# Nanobody recognition of an Ogr/Delta-type zinc finger protein

The target was a zinc finger Ogr/Delta-type domain-containing protein from Ruminococcus, or possibly one domain of it. Its binding site combined cysteine-bearing loops, strands carrying aromatic and charged side chains, and the C-terminal tail.

Target sequence: MTKQNVRCDACGCAFVPEPKTQREGEIEYSFFNCDYCGKAYIVSVTDAALRRSIRKYRSLAEKLKGKPLSEETLRDVTVLKDANTKRAAELRQMYIREE

Starting nanobody: DVQLVESGGGLVQAGGSLGLSCAASGTTSEILNTGWYRQAPGKQREMVATSAKNGIINYADSAKGRFTISRDNAKNTVYLQMNSLKPEDTAVYYCNYLLRLTEIRTRDYWGQGTQVTVSS

Backbone model:
Amino acid sequence: MTKQNVRCDACGCAFVPEPKTQREGEIEYSFFNCDYCGKAYIVSVTDAALRRSIRKYRSLAEKLKGKPLSEETLRDVTVLKDANTKRAAELRQMYIREE
Amino acid sequence: DVQLVESGGGLVQAGGSLGLSCAASGTTSEILNTGWYRQAPGKQREMVATSAKNGIINYADSAKGRFTISRDNAKNTVYLQMNSLKPEDTAVYYCNYLLRLTEIRTRDYWGQGTQVTVSS
């Protein structure tokens, strides 16, 4: 995985993000802070159900790696991926506030 | 309860000067960044000058050479000295503070704005 610089939109400095996690109840935040000013950037917000669903998707994708897929299996994998993406966006909107 | 108190706006002739100030109270949170933004009627709010805790200062191209941002950490106050004012500097000026509430939550606070009007 290639490390990439980002530029902080508060202080203008470039740095290599190193995400870490913190939990508040069942909600897990993946985030990094600007190395220079400390502004926090939230990468993702998950709950326990979404984390289980992501693990299910990853396990399924690994089992299917390099194999021919039936039409039904491909559809099921796609539905699961799309559901996870939608739920992640919902959680971000619920728990990340700009105020 | 965070409170920002802006002062120093007003009416001034072109070529004149104004000093703005903005004092923050009601918080012990670390100040990560502070600055001045402005919004003219019908335009988007734009950055004028910022000062980060690490000492980095940024100015908009329109402000360079004419405006100076400074801060007094003992008073939790940020200043904007505006010299050689032009009619296009007319806008509502807002102070901004970026505070660290927690490691994962940093938050912008905005003043109510102070009007600066530069007559030709």

Residues were numbered sequentially along each chain, not by an antibody scheme. All structures and outcomes came from computation rather than experiment. Each candidate was made from, and compared with, the best nanobody so far, called the parent.

1. Asn33Phe + Asn54Leu + Ile104Thr was predicted to destabilize the complex greatly. In the parent, Asn33 hydrogen-bonded to the backbone of target Ala10, Asn54 rested on target Tyr36, and Ile104 lay against target Gln22, Tyr29 and Phe31. With all three binding loops (CDRs) altered, the candidate could not be placed reliably, and no single substitution could be blamed.

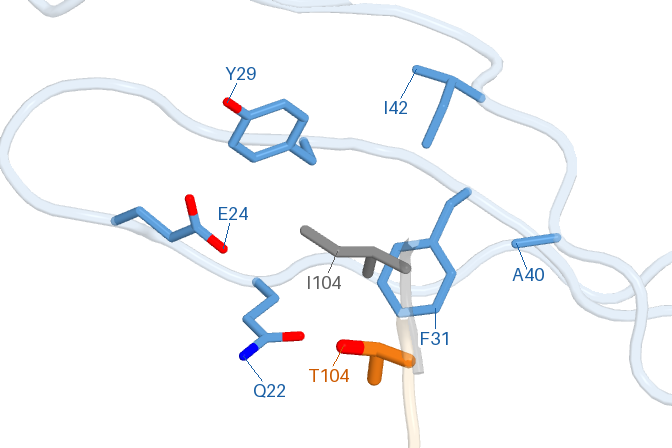
Ile104Thr laid onto the parent's pose near target Gln22, Tyr29 and Phe31, with the old side chain gray, the new one orange and target residues blue. These views use one predicted model apiece and draw its polar contacts as dashes; only those that persist from model to model count as bonds in the text.

2. Asn33Glu + Asn54Gly was expected to give a much weaker binder. No dependable complex emerged. Glutamate cannot donate a hydrogen bond to the target Ala10 backbone, and glycine has no side chain to lay against target Tyr36, so either loss might have mattered.

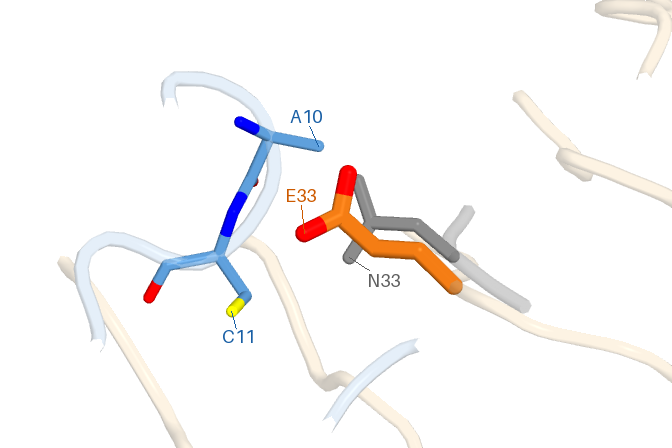
Asn33Glu beside target Ala10 and Cys11.

3. With Ile104Met + Arg105Ala, a weaker binder was expected. Methionine kept the isoleucine's contacts with target Gln22, Tyr29 and Phe31. Alanine lost the arginine's salt bridge to target Glu24 and hydrogen bond to target Tyr29, and only grazed target Ala40. Those polar losses were the likelier cause, although the substitutions were not separated.

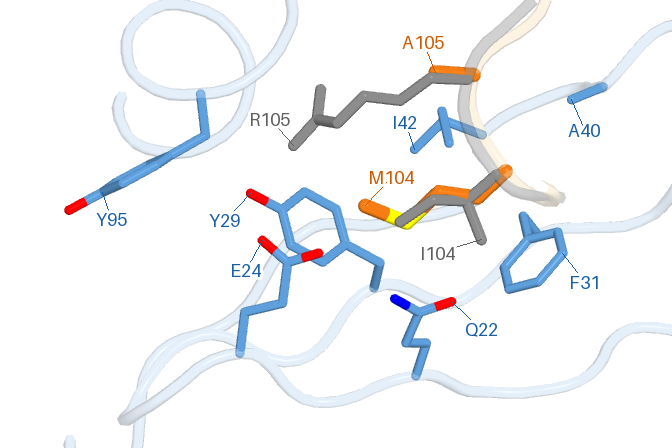
Ile104Met + Arg105Ala among target Gln22, Glu24, Tyr29, Phe31 and Ala40.

4. Lys53Ile + Asp108His was predicted to stabilize the complex, and the candidate became the parent. Isoleucine lay against target Cys37, as lysine had. Whereas Asp108 had no steady partner, histidine hydrogen-bonded to target Lys39 and touched target Glu99, which also gained a hydrogen bond from binder Trp110. Removing a negative charge near that glutamate may have helped. Binder Leu32 and Ile56 loosened from target Cys37 and Cys13, respectively.

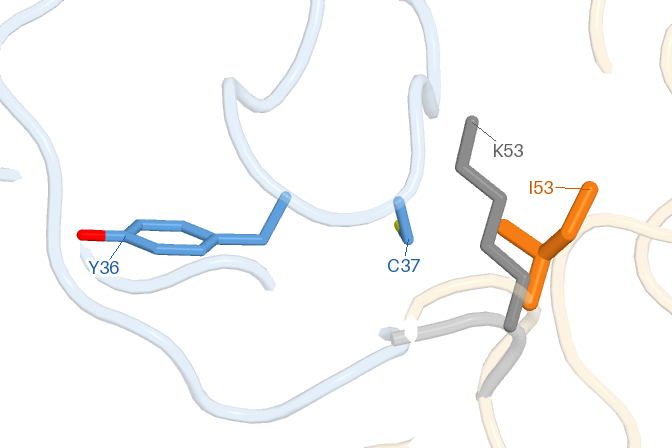
Lys53Ile beside target Tyr36 and Cys37.

5. Leu32Gly + Glu103Pro left predicted stability about unchanged and was not kept. Glycine gave up the leucine's contact with target Gly38. Proline lost the salt bridge to target Lys20 but preserved the packing against target Phe31 and the backbone hydrogen bond to target Asn33. The salt bridge thus seemed dispensable, although new contacts from binder Asn33 and Ile56 to the target's cysteines may have compensated.

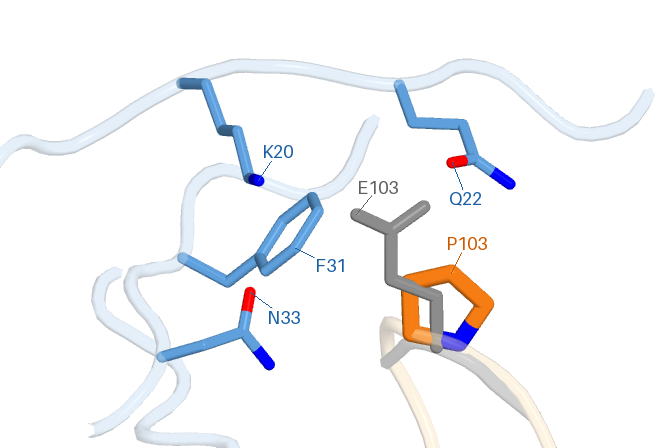
Glu103Pro with target Lys20, Phe31 and Asn33.

6. Severe destabilization was predicted for Asn54Val + Leu98Asp. The parent's Asn54 touched target Tyr36 and hydrogen-bonded to its backbone, while Leu98 leaned on target Lys39. No trustworthy arrangement was found. Valine could not have made the side-chain bond, and burying aspartate may have been costly even beside a lysine.

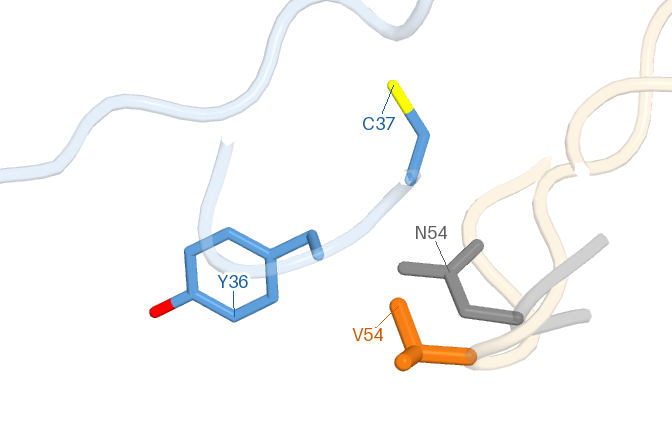
Asn54Val near target Tyr36 and Cys37.

7. The Ile56Tyr + Arg100Tyr candidate was expected to bind about as well as the parent, which was retained. Tyr56 turned a glancing contact with target Cys11 into a firm one, but binder Asn58 lost its hydrogen bond to that residue's backbone, perhaps cancelling the gain. Arg100 had only brushed the target, and Tyr100 found no lasting partner.

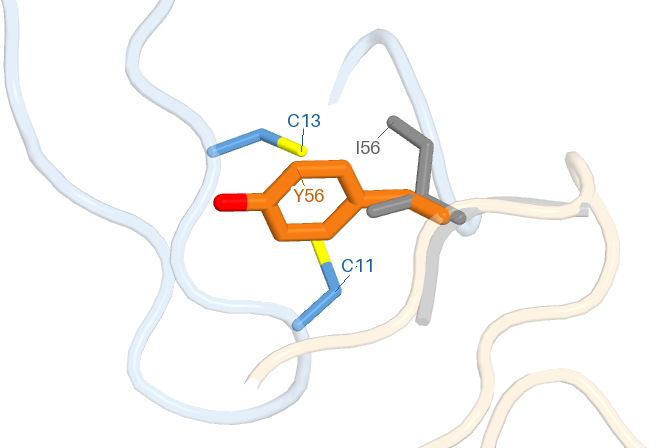
Ile56Tyr beside target Cys11 and Cys13.

8. Leu32Gly + Arg107Tyr was expected to make a stronger binder, and both substitutions were carried forward. The parent's Arg107 lay against target Arg97, bringing two positive charges together. Tyrosine contacted both target Arg97 and Glu99, plausibly replacing repulsion with aromatic packing. Glycine again lost the contact with target Gly38, which binder Arg100 now took up, so it too may have contributed.

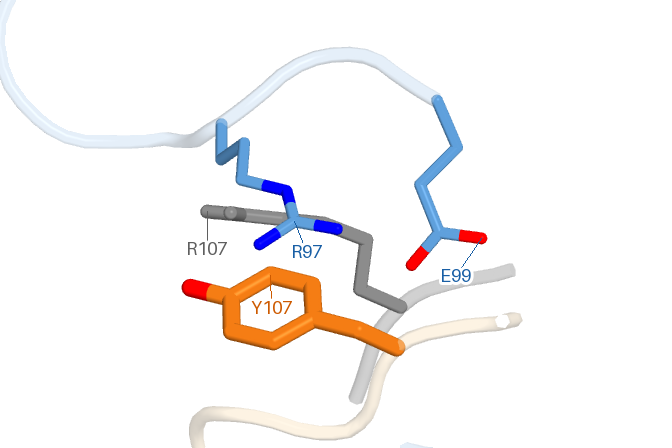
Arg107Tyr with target Arg97 and Glu99.

9. Gly32Glu + Thr50Val + Asn54Gly was predicted to be strongly destabilizing. In the parent, Gly32 skimmed target Cys37, Thr50 skimmed target Ala10 and Cys11, and Asn54 sat against target Tyr36. The candidate's placement was too uncertain to reveal a cause, although it shared Asn54Gly with candidate 2.

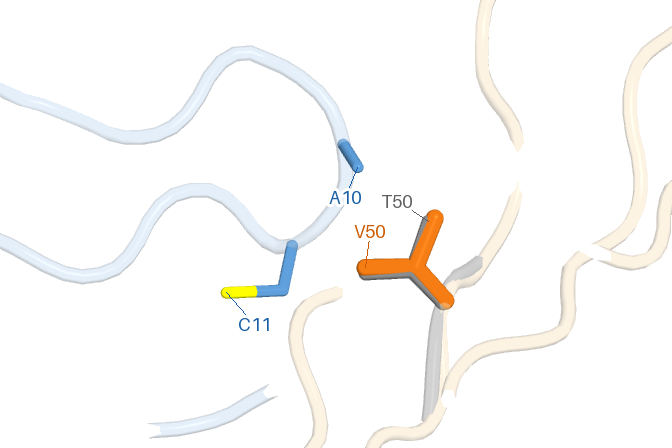
Thr50Val laid onto the parent's pose near target Ala10 and Cys11.

10. A far weaker binder was expected from Ile56Val + Arg105Trp + Tyr107Trp. The substitutions affected contacts with target Cys13, the Glu24 and Tyr29 pair, and the tail, respectively, and no reliable model resulted. Tryptophan could not reproduce the salt bridge of binder Arg105, and two bulky rings may have been hard to accommodate.

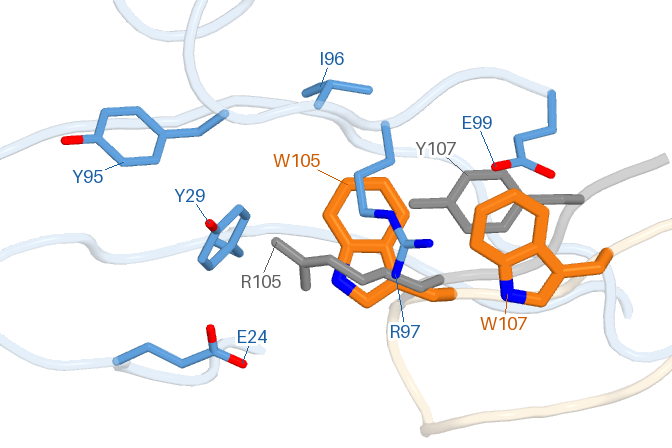
Arg105Trp + Tyr107Trp among target Glu24, Tyr29, Arg97 and Glu99.

11. Asn33Pro + Glu103Asp was predicted to destabilize the complex markedly. Aspartate kept the glutamate's contacts, including the salt bridge to target Lys20. Proline still touched target Cys37 but lost target Cys11 and the hydrogen bond to target Ala10. Binder Asn54, Ile56 and Asn58 also lost contacts, suggesting that proline disturbed the fit against the cysteine loops.

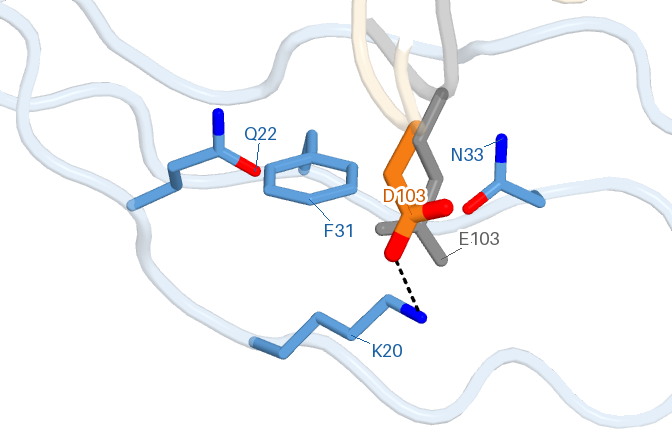
Glu103Asp with target Lys20, Phe31 and Asn33.

12. The candidate bearing Asn33Ala + Thr106Glu was expected to be a much weaker binder. It could not be positioned with confidence. Both original residues had hydrogen-bonded to the target backbone, Asn33 at target Ala10 and Thr106 at target Ala40. The threonine also nestled against target Lys39 and Ala40, where a long, charged side chain may have fitted poorly.

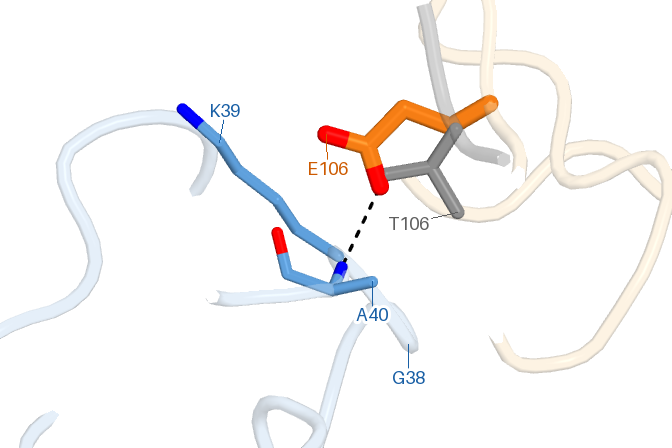
Thr106Glu beside target Gly38, Lys39 and Ala40.

13. For Arg105Thr + Thr106Ile, the prediction was a large destabilization. No credible geometry was obtained. Threonine lacked the charge and reach to pair with target Glu24, and isoleucine lacked the hydroxyl that had bonded to the target Ala40 backbone, so CDR3 probably lost neighbouring polar anchors.

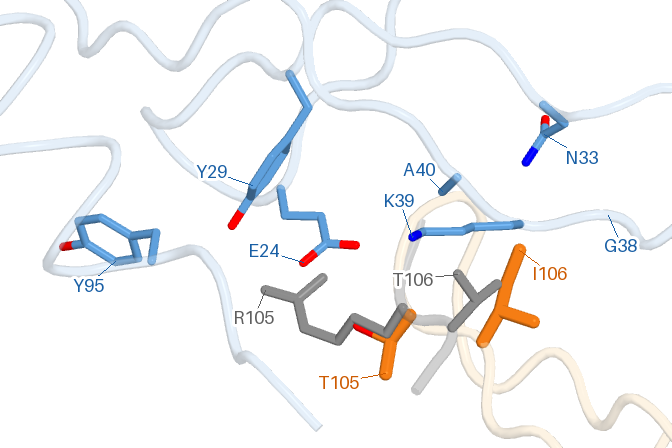
Arg105Thr + Thr106Ile among target Glu24, Tyr29, Lys39 and Ala40.

14. Asn33Leu + Thr34Met + Asn54Ser was predicted to stabilize the complex and supplied the new parent. Leucine gave up a hydrogen bond but lay against target Ala10, Cys11 and Cys37, small residues suited to an aliphatic partner. Serine kept the contact with target Tyr36 and bonded to its backbone through both side chain and main chain. These gains apparently outweighed binder His108 losing its contacts with target Ala10 and Lys39. Met34, like the threonine before it, made no steady contact, leaving its role unclear.

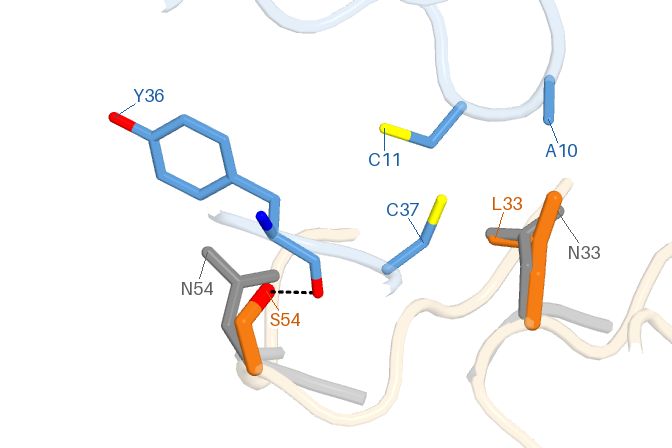
Asn33Leu + Asn54Ser with target Ala10, Cys11, Tyr36 and Cys37.

15. Ser54Leu + Arg100Leu + Tyr107Glu was expected to yield a far weaker binder. Its binding mode was unresolved. Leucine lacked the serine hydroxyl that bonded to target Tyr36, and glutamate would have replaced an aromatic ring with a negative charge near target Glu99. The contact of binder Arg100 with target Gly38 was also at risk.

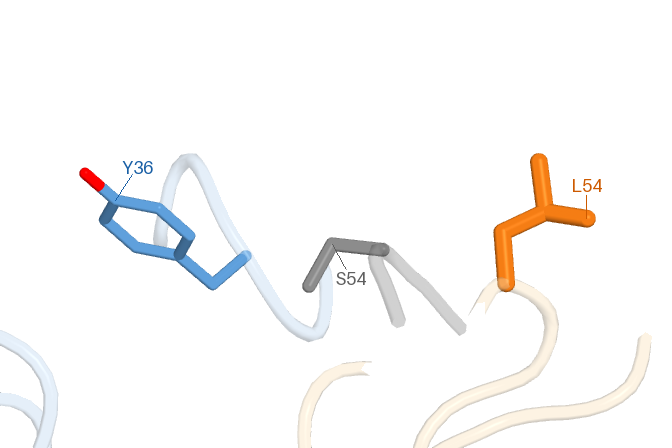
Ser54Leu laid onto the parent's pose beside target Tyr36.

16. Gly32Phe + Ile53Lys was predicted to destabilize the complex greatly. Phenylalanine reached target Cys37 and Gly38, where glycine had made little contact, while lysine lost the isoleucine's light touch on target Tyr36 and Cys37. Binder Ser54 lost its main-chain bond to target Tyr36, yet binder Tyr37 and Thr50 gained hydrogen bonds to the target backbone. These mixed changes did not readily explain so large an effect.

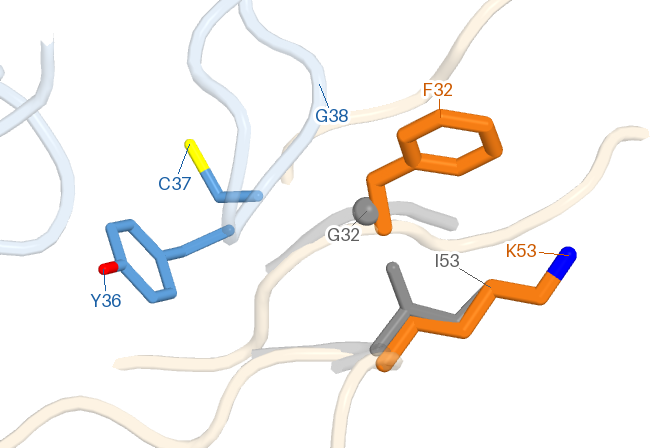
Gly32Phe + Ile53Lys near target Tyr36, Cys37 and Gly38.

The best design was candidate 14, which carried Leu32Gly + Asn33Leu + Thr34Met + Lys53Ile + Asn54Ser + Arg107Tyr + Asp108His. It was expected to be a far stronger binder than the starting nanobody, and its interface was modelled with moderate confidence.

Final nanobody: DVQLVESGGGLVQAGGSLGLSCAASGTTSEIGLMGWYRQAPGKQREMVATSAISGIINYADSAKGRFTISRDNAKNTVYLQMNSLKPEDTAVYYCNYLLRLTEIRTYHYWGQGTQVTVSS

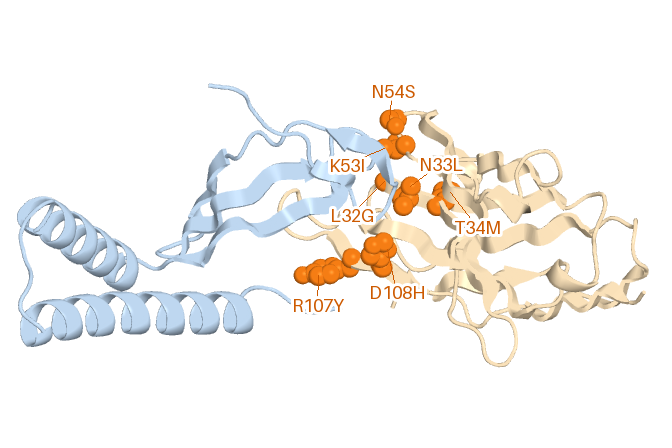
The whole final complex, with the target pale blue, the binder pale orange and side chains that differ from the start as orange spheres.

Against the target's cysteine loops, the predictions favored a binder with aliphatic Leu33 and small, hydrogen-bonding Ser54, supported by Ile56 and Asn58 and accompanied by Gly32 and Ile53. Along the strands, they favored hydrophobic residues at binder positions 98 and 104, Arg105 paired with target Glu24, and the hydroxyl of Thr106 at the target Ala40 backbone. Charge at binder position 103 seemed less important. At the tail, they favored binder Tyr107 and His108 over the original charged residues.

The predictions disfavored candidates that replaced binder Arg105 or Thr106, put glycine, valine or leucine at 54, or put phenylalanine, proline or alanine at 33. The same held for acidic side chains at 32, 33, 98 or 107. Because every substitution was made alongside others, these preferences remained inferences from combinations.